The starting design is a nanobody that sits with all three CDRs against a YafQ family toxin protein from the Terrabacteria group, covering a helical surface and the strand near the target's N terminus.

Target sequence: MLKIRYTPLFKRDYKKILKKHYNPKKFEQVMELLIHRRQSELTRIYKDHALTGKWQGFRELHIEKDWLLIYRIDSNKLTLTLTRTGKHDELL

Starting design: QLQLVESGGGLVQAGGSMRLSCAASGTISGYGMGWHRQAPGKQRELVAKIDLFIPYYDDSVKGRFTISRDNTKNTVYLQMNSLKVEDTAVYYCAARGFSPLAPTYWGQGTQVTVSS

This is the structural model for those sequences.
Amino acid sequence: MLKIRYTPLFKRDYKKILKKHYNPKKFEQVMELLIHRRQSELTRIYKDHALTGKWQGFRELHIEKDWLLIYRIDSNKLTLTLTRTGKHDELL
Amino acid sequence: QLQLVESGGGLVQAGGSMRLSCAASGTISGYGMGWHRQAPGKQRELVAKIDLFIPYYDDSVKGRFTISRDNTKNTVYLQMNSLKVEDTAVYYCAARGFSPLAPTYWGQGTQVTVSS
Repeated sequence: MLKIRYTPLFKRDYKKILKKHYNPKKFEQVMELLIHRRQSELTRIYKDHALTGKWQGFRELHIEKDWLLIYRIDSNKLTLTLTRTGKHDELL
Repeated sequence: QLQLVESGGGLVQAGGSMRLSCAASGTISGYGMGWHRQAPGKQRELVAKIDLFIPYYDDSVKGRFTISRDNTKNTVYLQMNSLKVEDTAVYYCAARGFSPLAPTYWGQGTQVTVSS
């Protein structure tokens, strides 16, 4: 089970998302899959994929159509870092 | 099986302060953590919770109690200030996974008694 860390920007992003009445249960379902590294479900259900360019080494998934999560896994430290969350146009 | 053990309870004068600790047997970073209390003859009630990093408080304790978590030590704290006689209860630590079907794990409880 991965250890969870949050960036300061993620904390701000997540507070903003909660004000928009997004369903936090969907975020919780994604977190369960992430901390247990259930990659096939992340890819199939949440369109999880690697980012490129200036985001090299990060991954992105879609909690909902216009709700992205950008994150990073350090396999050596067994750490999941939640980096950004929000609308596509605001993050990318 | 996540096991939770509370400590730090005891007797305190009204207006005083007390800090409760909850030590977990394993990693807590994948759980929402909380404190509940049960006064004699009453139902167990939520006092505070912290799902990720955002705390939530019952109105009766807001401004007086602070929940925090240290995922590196697998420990959750409840700082209780300006204690009142009505805060007297057994305080329970709780952990719940993020799944909708996740069970709640409970500690054994620690007694807090606030005397006038």

All structures here are modelled, so every effect on binding is a prediction rather than a measurement. Numbering is sequential along each chain and follows no antibody scheme. CDR1 lies by the target's Met1 and Ile4, CDR2 meets an aromatic patch that includes Tyr6 and Tyr14, and CDR3 rests on the helix bearing Glu28, Met31 and Glu32. Each mutant is made from, and compared with, the best design so far, called the baseline.

The first mutant swaps the binder's Phe53 to Glu in CDR2, where the ring lies against the target's Tyr6, Phe10, Lys11 and Tyr14. Modelling the swap suggests poorer binding. The mutant has no reliable placement, plausibly because a carboxylate is costly to bury among aromatic rings.

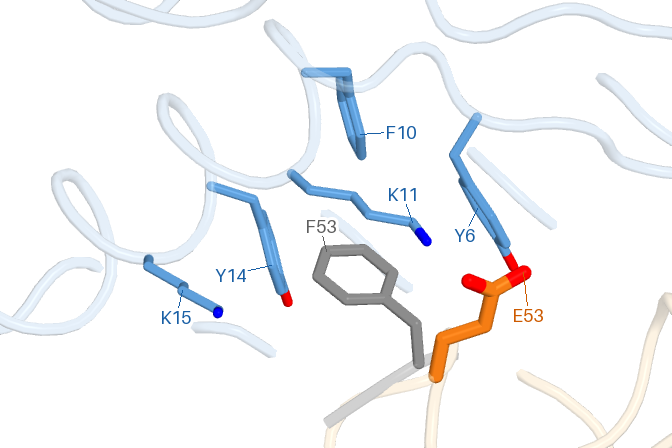
Phe53 (gray) to Glu (orange), overlaid on the baseline pose, with target Tyr6, Phe10, Lys11 and Tyr14 in blue. Dashes in these pictures mark polar contacts in a single prediction; some don't hold up in repeat predictions, and the text doesn't count them.

In CDR3, Phe98 to His replaces a ring that rests on the target's Glu28 and Met31. As far as predicted binding goes, the swap is detrimental. Its contacts are uncertain, but the more polar imidazole may be a poorer partner for methionine.

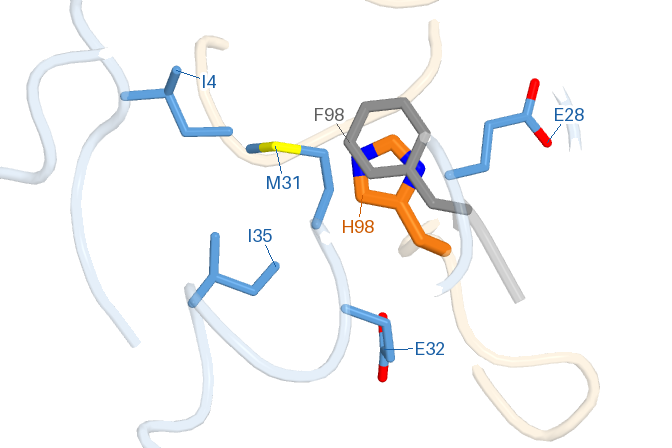
Phe98 to His beside target Glu28, Met31 and Ile35.

Gly30 to Leu adds a side chain where CDR1 only grazes the target's Ile4 and Ile35. Given this swap, the binder is predicted to bind worse. No dependable pose emerges, and the loop may need glycine's small size or backbone freedom.

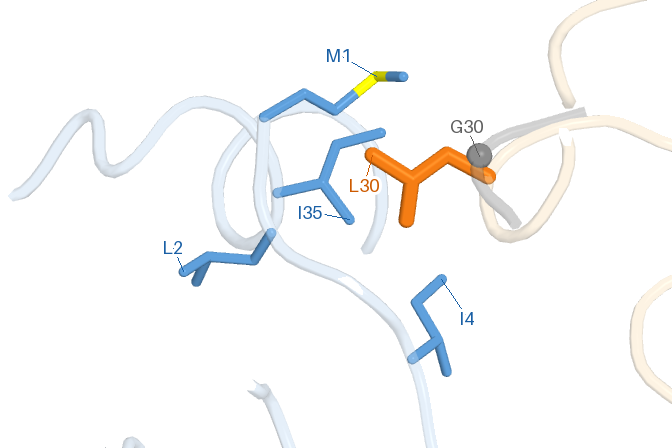
Gly30 to Leu, overlaid near target Ile4 and Ile35.

Phe98 to Tyr adds a hydroxyl to the CDR3 ring facing the target's Glu28 and Met31. The calculation suggests weaker binding. The geometry is unresolved, though both histidine and tyrosine bring polar atoms to a site that seems to prefer a plain hydrophobic ring.

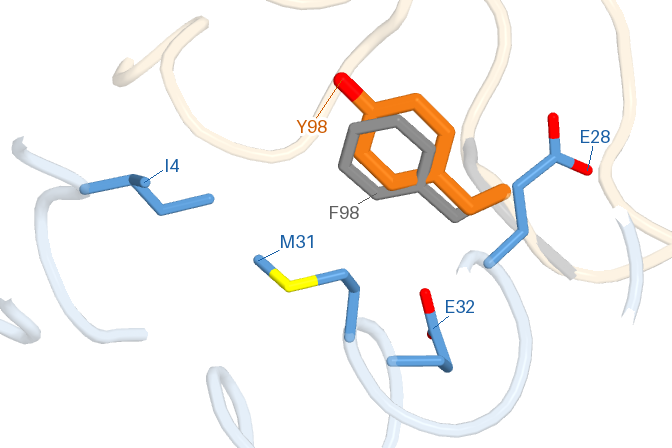
Phe98 to Tyr, overlaid near target Glu28 and Met31.

Ser29 to Met lengthens a CDR1 residue that contacts the target's Ile4. For modelled binding, the change is unfavorable. The binder's position becomes doubtful, perhaps because a long side chain fits badly so close to the target's strand.

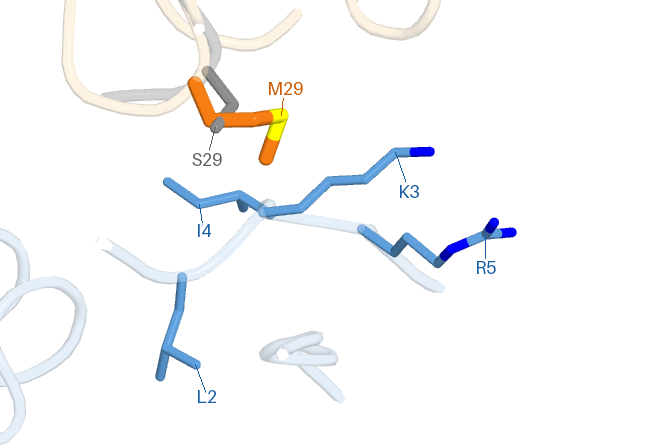
Ser29 to Met, overlaid along target Leu2, Lys3, Ile4 and Arg5.

Tyr56 to Ser removes a CDR2 ring that just brushes the target's Leu18. With serine there, the binder is expected to bind about as well, and the baseline keeps tyrosine. Ser56 makes no lasting target contact, consistent with a peripheral position.

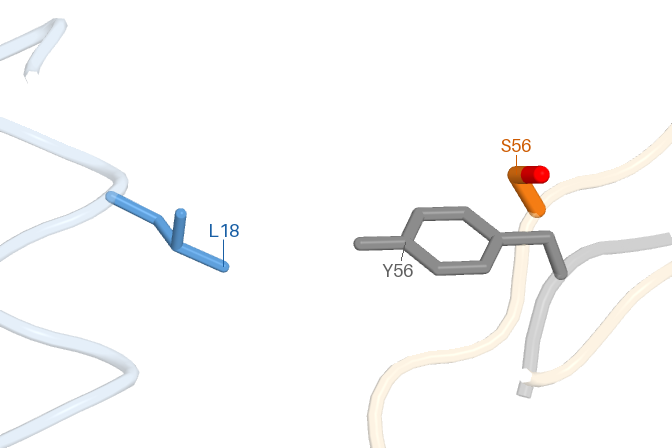
Tyr56 to Ser beside target Leu18.

Gly32 to Thr alters a CDR1 position with no persistent target contact. Modelling suggests better binding, and this mutant becomes the baseline. Thr32 also stays off the target, but the binder's Leu52 now reaches the target's Ile4. The benefit is probably indirect, with threonine perhaps steadying the loops.

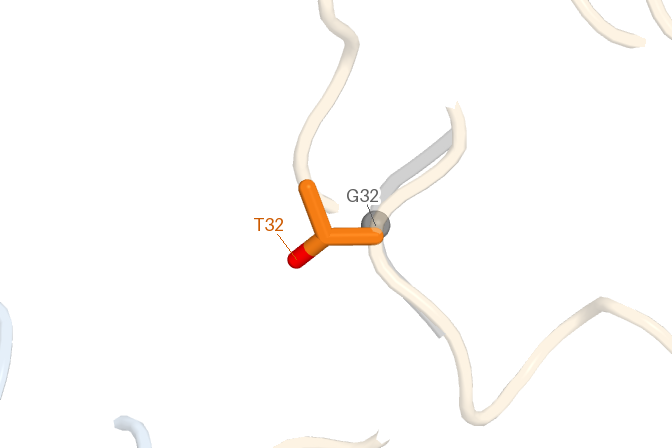
Gly32 to Thr, with no target residue close enough to draw.

Leu52 to Phe enlarges the CDR2 side chain lodged among the target's Ile4, Tyr6 and Phe27. In terms of predicted binding, this is detrimental. The new contacts cannot be assigned with confidence, but a rigid ring may not fit this hydrophobic recess.

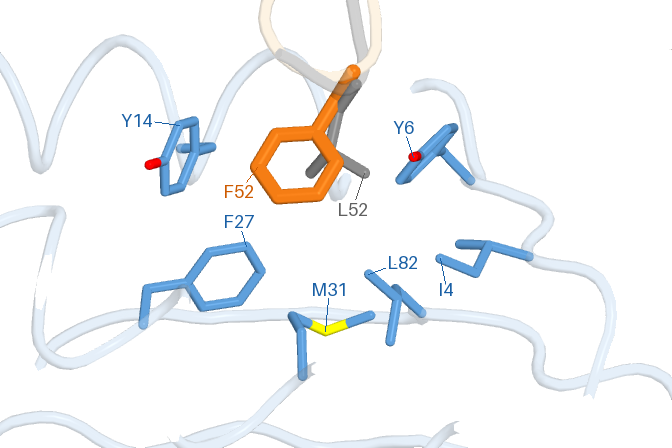
Leu52 to Phe among target Ile4, Tyr6, Tyr14 and Phe27.

Nearby in CDR2, Ile54 to Tyr changes a residue touching the target's Tyr14, Lys15 and Leu18. So altered, the binder is predicted to bind far worse. It finds no convincing placement, possibly because the long phenol cannot lie against the helix as compact isoleucine does.

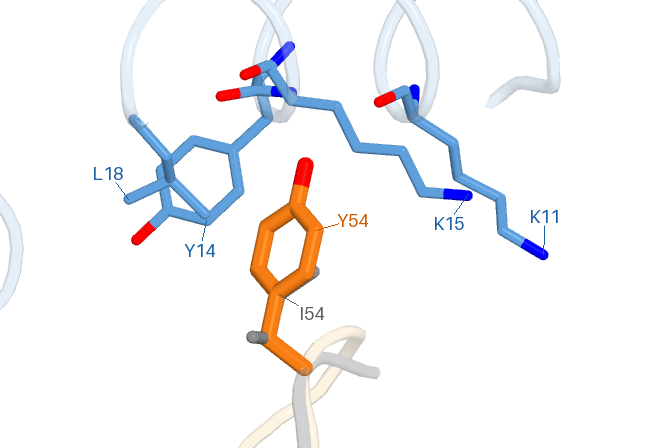
Ile54 to Tyr, overlaid near target Tyr14, Lys15 and Leu18.

Phe53 to Ser removes the binder's ring from among the target's Tyr6, Phe10, Lys11, Tyr14 and Lys15. The modelling points to much poorer binding. The pose is uncertain, and serine presumably leaves most of this broad patch uncovered.

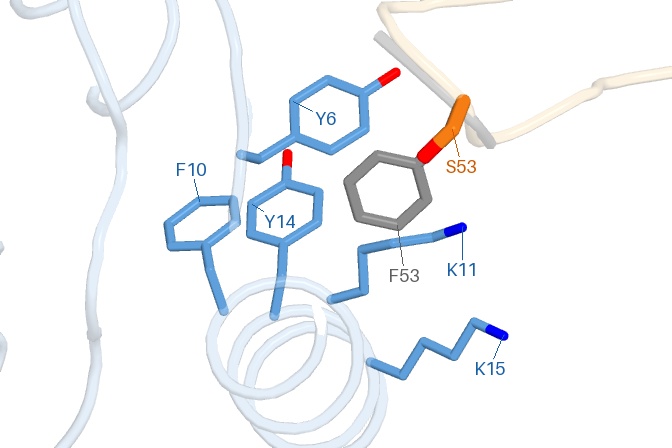
Phe53 to Ser, overlaid near target Tyr6, Phe10 and Tyr14.

Leu52 to Gly deletes the CDR2 side chain that meets the target's Ile4, Tyr6 and Phe27. The predicted effect on binding is harmful. No trustworthy arrangement results, and glycine probably empties the recess while loosening the loop.

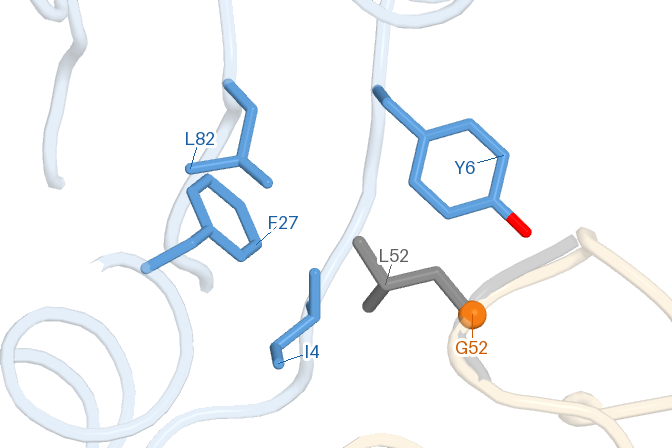
Leu52 to Gly, overlaid near target Ile4, Tyr6 and Phe27.

Gly30 to Tyr puts a ring where CDR1 now only skims the target's Ile4. Carrying this swap, the binder is expected to bind less well. Its placement is unclear, but as with leucine, the loop may not accommodate a bulky replacement for glycine.

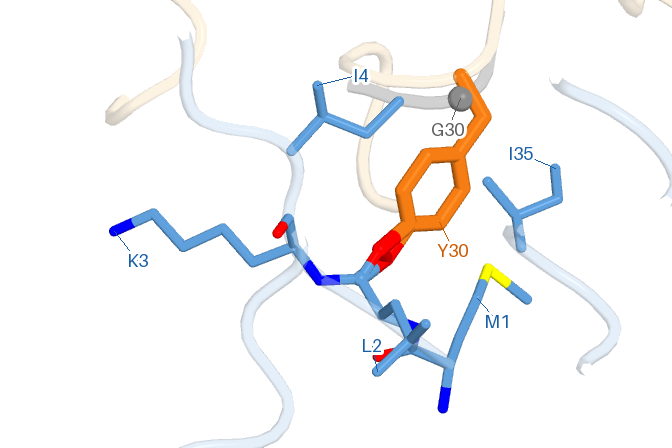
Gly30 to Tyr near target Met1, Ile4 and Ile35.

Thr32 to Pro revisits the CDR1 residue that has no stable contact with the target. The calculation predicts a large loss of binding. The complex is poorly defined, so contacts offer no explanation, although proline's ring and missing amide hydrogen could distort the backbone.

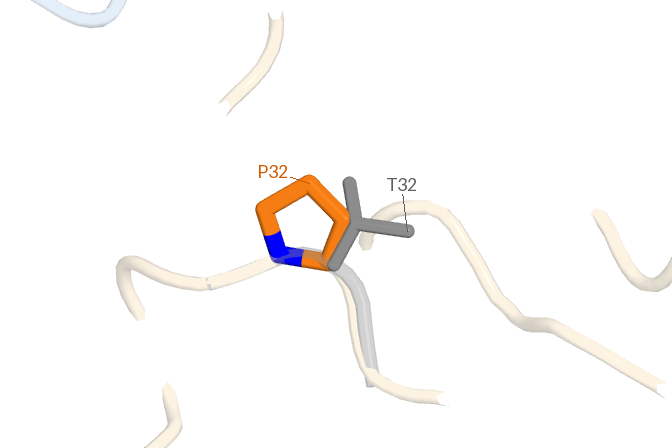
Thr32 to Pro, overlaid on the baseline pose, with no target residue near enough to draw.

Asp51 to Glu lengthens an acidic CDR2 residue that sits near the target's similarly charged Glu28. For predicted binding, the swap is beneficial, and it joins Thr32 in the baseline. The two negative charges remain close, while the binder's Phe98 gains contact with the target's Ile35. The extra methylene may let the carboxylate settle more comfortably.

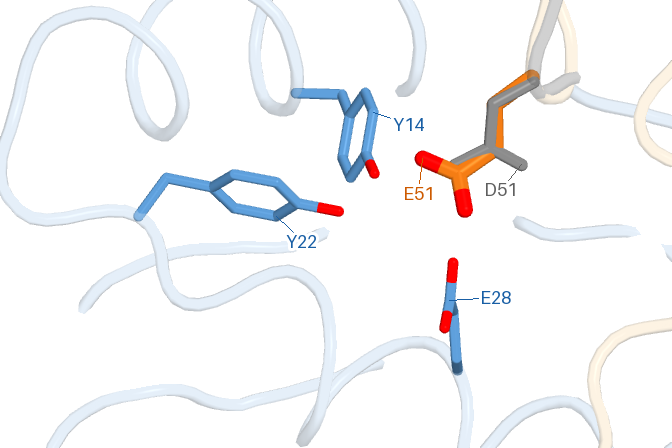
Asp51 to Glu near target Tyr14, Tyr22 and Glu28.

Glu51 to Ile replaces that acid, still close to the target's Glu28, with a branched hydrocarbon. With this swap, the binder is predicted to bind far better, and Ile51 is carried forward. It lies against Glu28, although the binder's Phe98 loses touch with the target's Ile4 and Ile35. The gain probably comes from trading charge repulsion for a snug fit against glutamate's nonpolar stem.

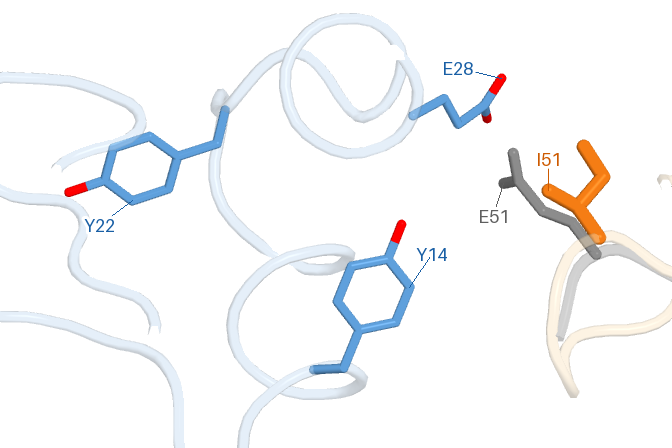
Glu51 to Ile near target Tyr14, Tyr22 and Glu28.

Ile51 to Tyr places an aromatic residue at this CDR2 contact with the target's Glu28. The calculation suggests far poorer binding. Tyr51 touches the target's Phe27 as well as Glu28, and the binder's Phe98 regains Ile4 and Ile35, but its Leu52 parts from the target's Tyr14. The ring may displace CDR2, so removing the charge appears insufficient unless the shape also fits.

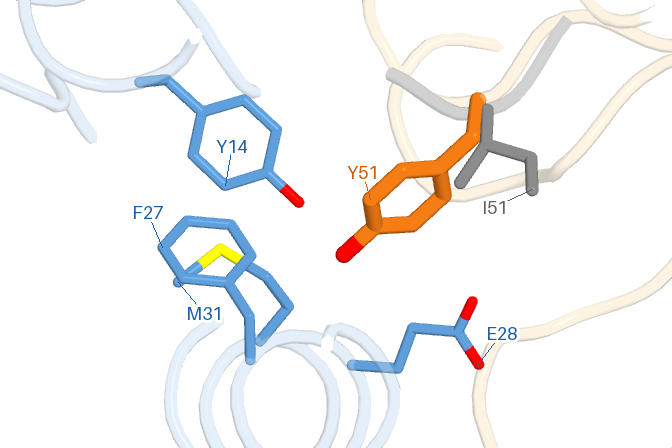
Ile51 to Tyr among target Tyr14, Phe27, Glu28 and Met31.

Ile54 to Tyr recurs on the present baseline, where the binder's isoleucine still meets the target's Tyr14, Lys15 and Leu18. As far as modelled binding goes, it is again strongly detrimental. Tyr54 keeps Lys15 and Leu18 but loses Tyr14. The binder's Leu52 also trades the target's Tyr14 for Ile4, and its Ile51 leaves Glu28, suggesting that the added bulk shifts the whole loop.

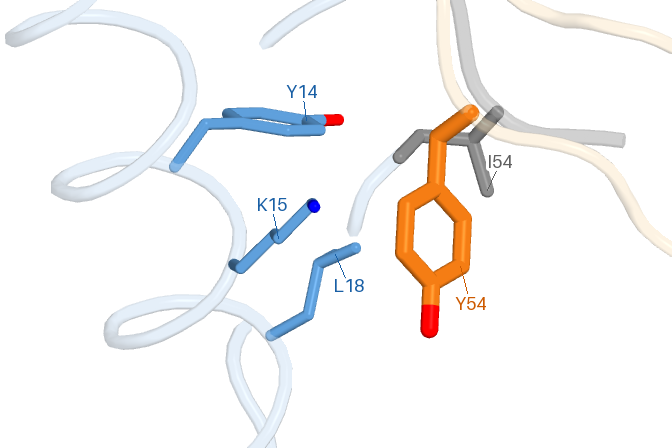
Ile54 to Tyr beside target Tyr14, Lys15 and Leu18.

Phe53 to Trp enlarges the CDR2 ring held among the target's Tyr6, Phe10, Lys11, Tyr14 and Lys15. Given tryptophan, the binder is expected to bind much worse. Trp53 retains all these partners except Lys15, but the binder's Leu52 loses the target's Tyr14, and its Ile54 loses Lys15 and Leu18. The indole seems to occupy the site at its neighbors' expense.

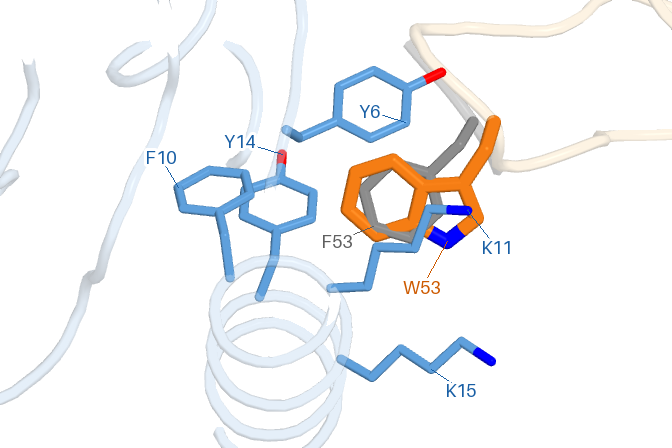
Phe53 to Trp among target Tyr6, Phe10, Lys11, Tyr14 and Lys15.

The best design of the series combines Gly32 to Thr with Asp51 to Ile. It has a confidently modelled interface and is predicted to bind far better than the starting design.

Final design: QLQLVESGGGLVQAGGSMRLSCAASGTISGYTMGWHRQAPGKQRELVAKIILFIPYYDDSVKGRFTISRDNTKNTVYLQMNSLKVEDTAVYYCAARGFSPLAPTYWGQGTQVTVSS

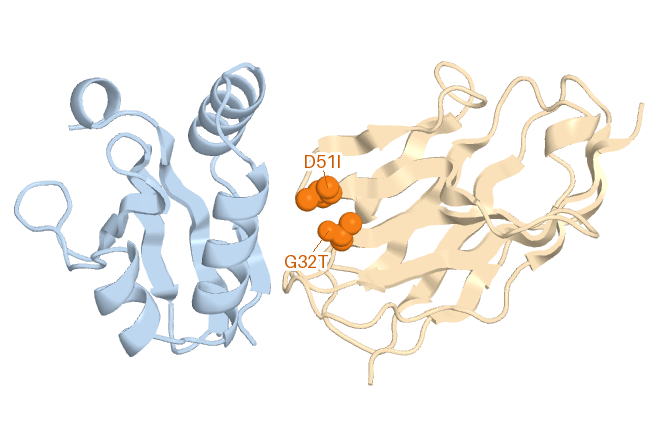
The final complex, with the target pale blue, the binder pale orange, and the binder's Thr32 and Ile51 as orange spheres.

Against this target, the predictions favor a closely fitted hydrophobic stretch in CDR2. The binder's Ile51 meets the target's Glu28 without repelling it, and Leu52 sits among the target's Tyr6, Tyr14 and Phe27. Phe53 covers the target patch around Tyr6, Phe10 and Tyr14, while Ile54 follows the target helix from Tyr14 to Leu18. Size appears to matter alongside chemistry, since a bulkier aromatic at any of these positions is predicted to weaken binding. An acid at 51 or 53 and a very small residue at 52 or 53 are also disfavored.

Around this core, the models prefer the binder's Phe98 to more polar rings against the target's Glu28 and Met31. In CDR1 they favor a small Ser29, which in the final design hydrogen bonds to the backbone of the target's Ile4, and glycine over bulky residues at 30. Binder position 56 tolerates serine, whereas position 32, despite lacking steady target contact, is predicted to do better with threonine than with glycine and far worse with proline.